Student: Which surface does this nanobody cover? The target is a glycosyltransferase from asterids, possibly just one domain.

Target: MTISRQGKKQKVLMFPWLGHGHISPFLELAKKLNNTNLFDIYLCSTPANVSSIKKPLANDGSLAVRFIELHLRELPDLPPHLHTTNGLPLHLMPTLKKAFDKASPKFSRILEELQPDLLIYDLIQH

Starting nanobody: QVQLQESGGGLVQAGGSLRLSCAASGRTIRNLDMGWFRQAPGKEREFVAAIRWDGRSPYDADSVKGRFAISRDNAKNTVYLQMNSLKPEDTAVYYCAATDGWTLDFTEEEFDYWGQGTQVTVSS

Tutor: The site spans several strands and neighbouring helices, mixing hydrophobic and charged side chains. Every verdict on binding comes from a predicted interface, so structures and outcomes alike are computed, not measured. Numbering is sequential along each chain. Mutations are always in the binder, and each variant is compared with the parent, the best design so far. The starting design has no reliable placement on the target.

Student: What does S57P do in CDR2?

Tutor: Computed binding is about the same. Neither serine nor the more rigid proline gives a dependable pose, and the parent stays.

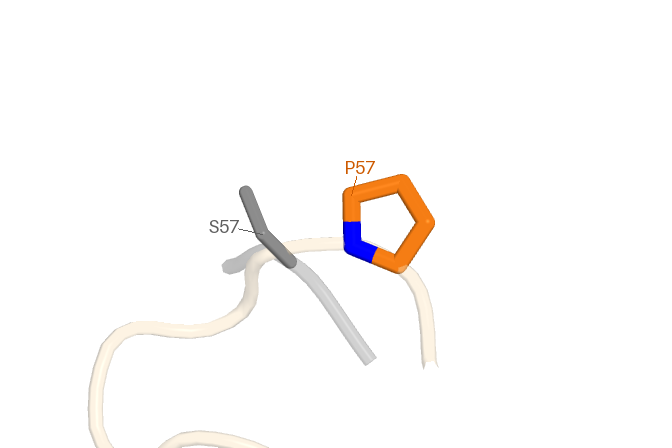
S57P, with no target residue near enough to draw; close-ups show old side chains in gray, new ones in orange and target residues in blue. Here and below, any dashes link polar atoms that lie close in one sampled model; only those that persist from model to model count as bonds in the text.

Student: And R56K/D105I, in CDR2 and CDR3?

Tutor: This variant is a poorer predicted binder. It keeps one positive charge and swaps a negative one for a hydrophobic group, but there are no trustworthy contacts to explain the result.

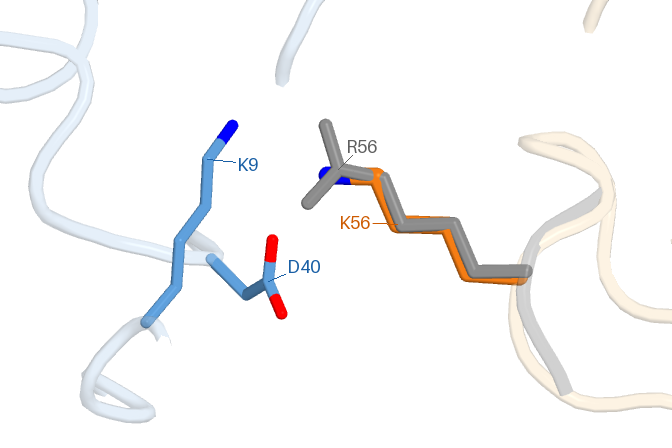
R56K near target K9 and D40, with the old binder laid onto the new pose.

Student: What about D33S/G101F, in CDR1 and CDR3?

Tutor: Computed binding goes down. A charge disappears and flexible glycine gives way to an aromatic residue, but placement remains uncertain and neither mutation can be singled out.

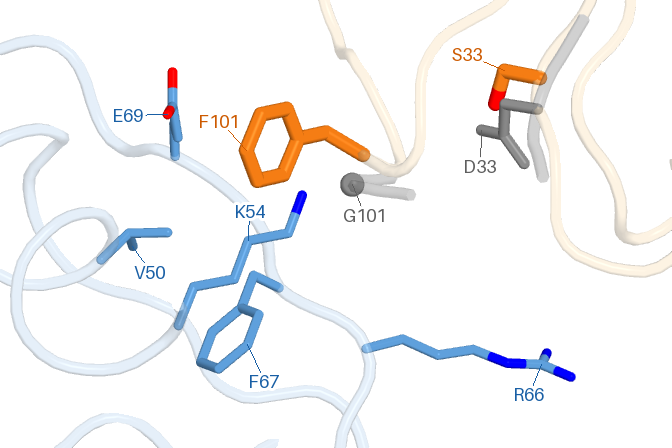
D33S/G101F with target V50, K54, R66, F67 and E69.

Student: Suppose R56K is paired with L104T in CDR3?

Tutor: It is less likely to bind, by the model, and still lacks a settled pose. Both R56K variants fare worse, but neither isolates the lysine.

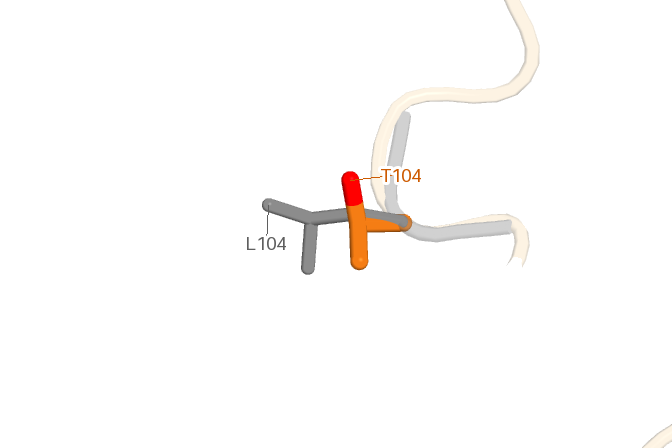
L104T, with the old binder laid onto the new pose and no target residue close enough to draw.

Student: How does W53L in CDR2 fare?

Tutor: The modelled interface improves greatly, and this becomes the parent. A credible pose appears, with L53 resting against R66 on a target strand. The bulky tryptophan may have obstructed that fit.

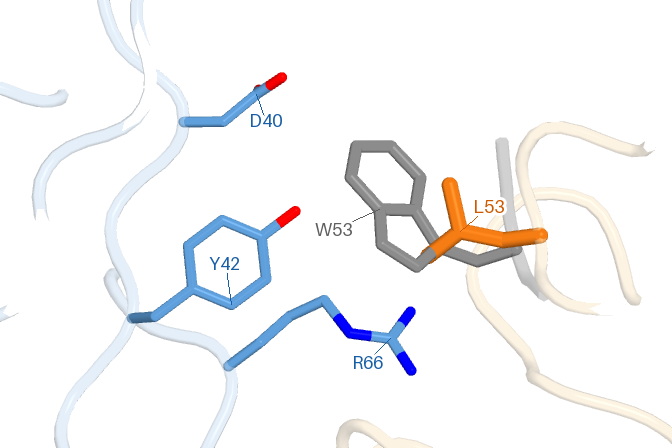
W53L with target D40, Y42 and R66.

Student: What happens with R56Y?

Tutor: Computed binding goes down. The parent's R56 lies near target K8, so removing its charge might seem helpful, yet the pose becomes uncertain. That contact does not explain the loss.

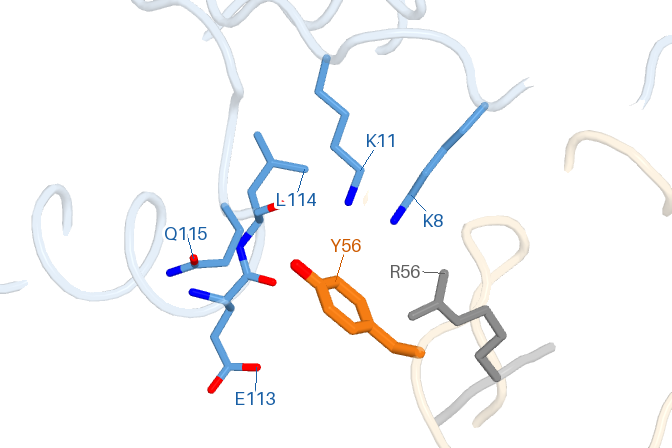
R56Y laid onto the parent's pose, with target K8, K11, E113, L114 and Q115.

Student: And D100W in CDR3?

Tutor: The modelled interface deteriorates sharply. D100 forms a salt bridge with K54 on a target helix, whereas the variant has no clear placement. Tryptophan both removes the charge and adds bulk that may not fit.

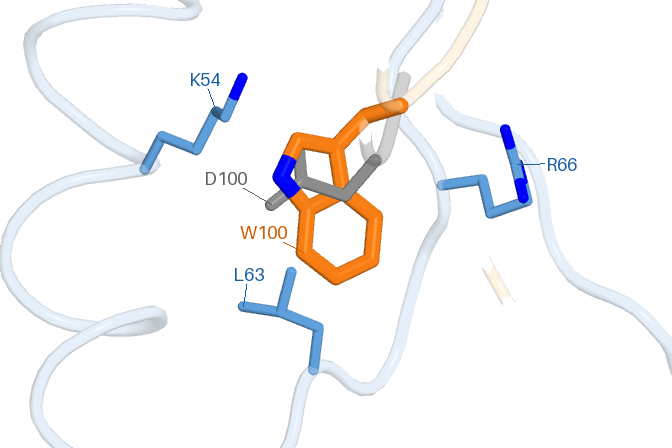
D100W laid onto the parent's pose, with target K54, L63 and R66.

Student: What does D105Y do?

Tutor: It makes a far poorer predicted binder. D105 pairs with the positive charges of target K106 and R109. Neutral tyrosine cannot form those salt bridges, which plausibly explains why the pose is no longer reliable.

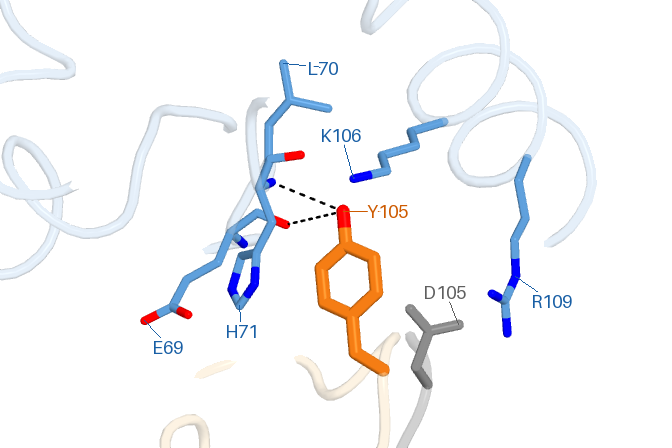
D105Y with target E69, L70, H71, K106 and R109.

Student: How about N31D/W102S, in CDR1 and CDR3?

Tutor: Computed binding falls steeply. In the parent, N31 has a backbone hydrogen bond with target R66. W102 nestles among target Y42, I68, I110, E113 and L114, and bonds backbone to backbone with F67. Serine is probably too small for that largely hydrophobic patch, although N31D may also contribute to losing the pose.

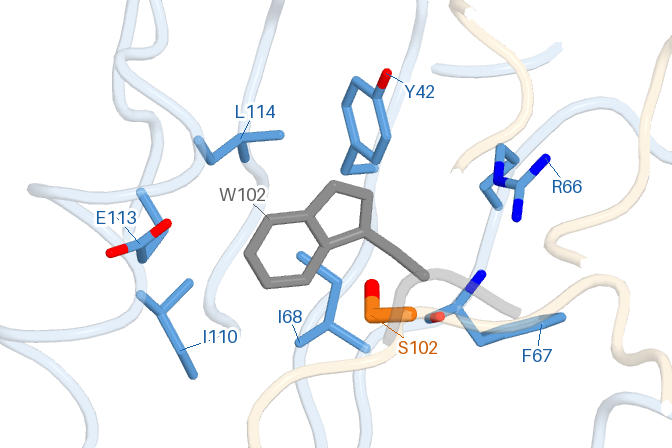
W102S laid onto the parent's pose, with target Y42, F67, I68, I110, E113 and L114.

Student: And L104D/E109F, both in CDR3?

Tutor: By the model, it is much less likely to bind. The parent's L104 lies against target K106, R109 and I110, while its E109 touches and hydrogen-bonds to target H71. Aspartate offers less hydrophobic surface, and phenylalanine's ring cannot make that bond. Either could account for the uncertain placement.

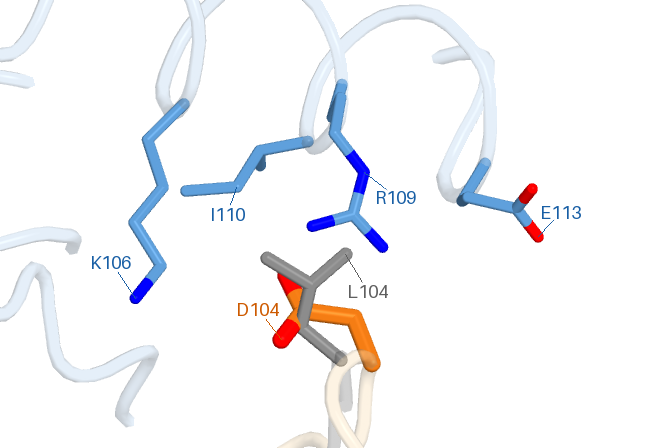
L104D laid onto the parent's pose, with target K106, R109, I110 and E113.

Student: What comes of L53D?

Tutor: Computed binding holds about level, so the parent keeps leucine. Aspartate trades packing against target R66 for a salt bridge to it. Binder R56 also gains a hydrogen bond to target E113's backbone but approaches the like-charged K11. Two such different residues performing alike suggests that modest size matters more here than chemistry.

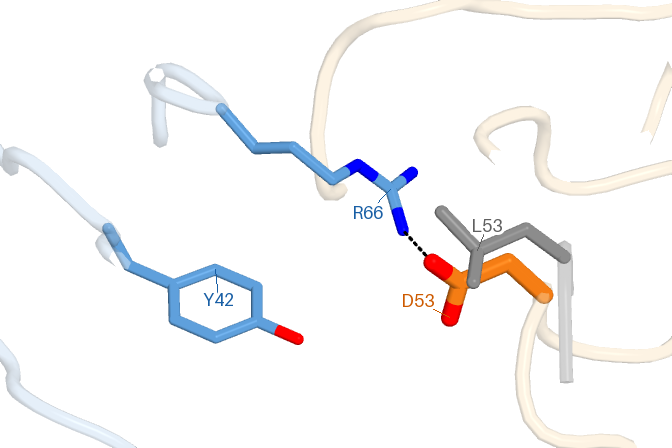
L53D with target Y42 and R66.

Student: What about L53W/D100Q?

Tutor: The modelled interface deteriorates badly. The parent's contacts with target R66 and K54 give way to an unsettled pose. Restoring tryptophan is a likely cause, given the starting design, but glutamine's share is unknown.

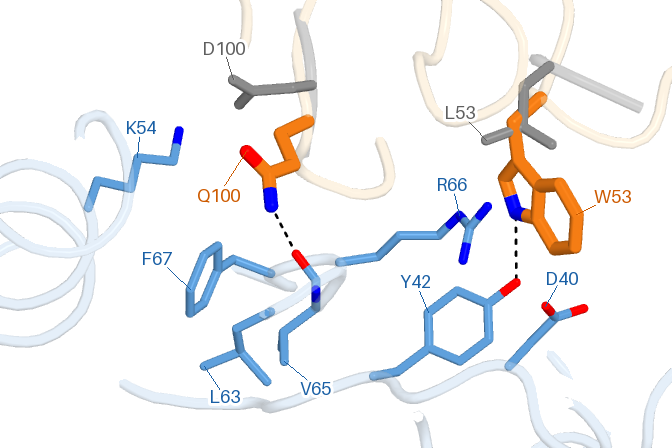
L53W/D100Q with target D40, Y42, K54, L63 and R66.

Student: How does S57P/G101M do?

Tutor: It is a better predicted binder and becomes the parent. M101 keeps glycine's backbone hydrogen bond to target R66 and adds packing against F67 and E69. Binder R56 again reaches target E113's backbone and nears K11. Position 57 makes no consistent contact before or after, so methionine seems the likelier contributor, though it is never tested alone.

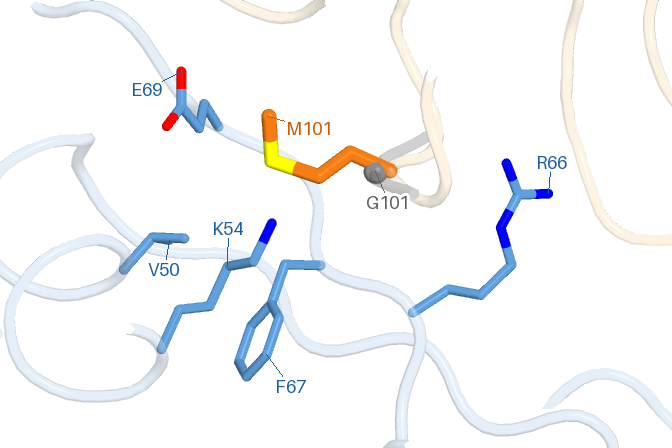
G101M with target V50, K54, R66, F67 and E69.

Student: And N31Q/D100N?

Tutor: Computed binding goes up, and both mutations carry forward. Position 31 has no persistent contact in this parent or the variant. N100 keeps a backbone hydrogen bond to target R66 but loses the salt bridge to K54. These contacts do not explain the gain, though they suggest D100W suffers more from bulk than from lost charge.

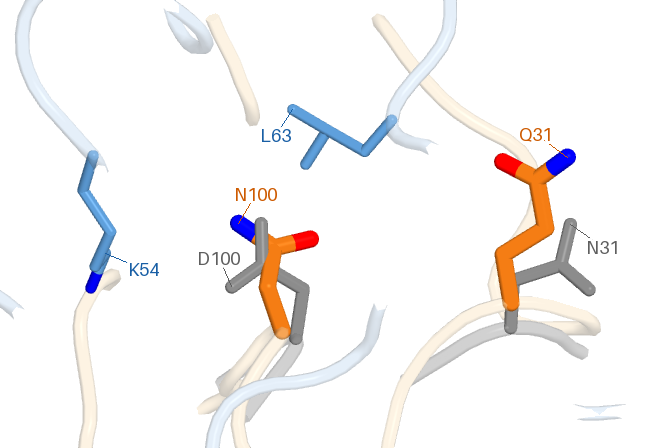
N31Q/D100N with target K54 and L63.

Student: What happens with M101W/W102Y?

Tutor: This variant is far less likely to bind, by the model. The parent's M101 lies against target F67 and E69, and its W102 covers the patch around Y42, I68 and I110. The variant cannot be placed reliably, perhaps because tryptophan crowds the first site or tyrosine underfills the second.

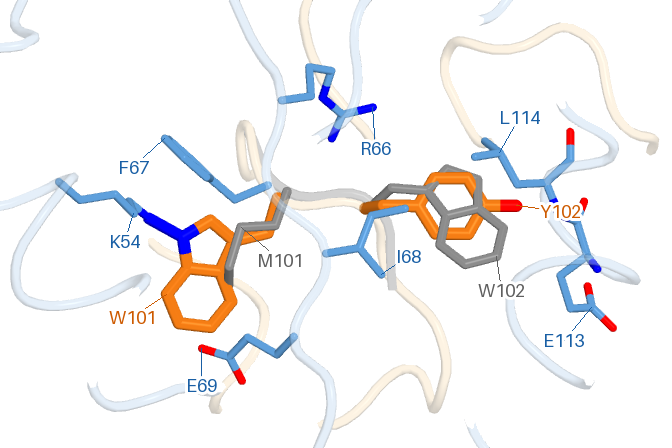
M101W/W102Y with target R66, F67, I68, E69, E113 and L114.

Student: Which design is best overall?

Tutor: The one carrying N31Q/W53L/S57P/D100N/G101M. It is a far better predicted binder than the start, although confidence in its interface is only moderate.

Final nanobody: QVQLQESGGGLVQAGGSLRLSCAASGRTIRQLDMGWFRQAPGKEREFVAAIRLDGRPPYDADSVKGRFAISRDNAKNTVYLQMNSLKPEDTAVYYCAATNMWTLDFTEEEFDYWGQGTQVTVSS

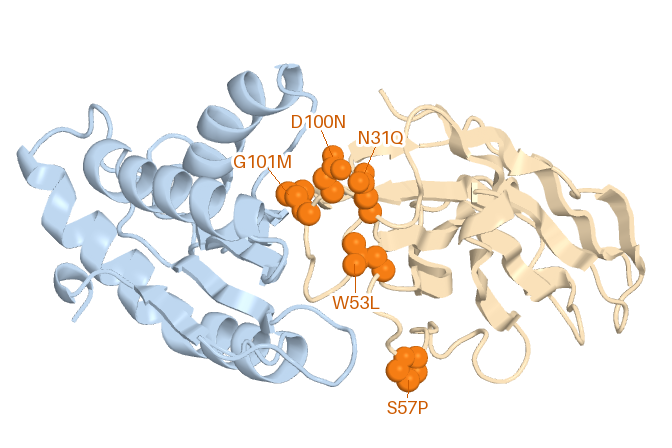
The final complex, with the target pale blue, the binder pale orange and side chains that differ from the start as orange spheres.

Student: So what does this target want from a binder?

Tutor: The predictions favor a CDR3 whose backbone at 100 to 102 hydrogen-bonds along target R66 and F67. They favor a compact residue such as asparagine at 100, methionine at 101, tryptophan at 102 over the hydrophobic patch, and leucine at 104 against the helix. Position 53 suits leucine or aspartate beside target R66.

Complementary charges surround this core. Binder D33, D54, D105 and D112 pair with target R66, K11, R109 and K54 respectively, and binder R52 and R56 pair with target E113, though most of these positions are never changed alone.

The predictions argue against tryptophan at 53 or 100 and tyrosine at 56 or 105. Less certainly, because the mutations come in pairs, they also discourage aromatic residues at 101 and smaller, more polar ones at 102 or 104.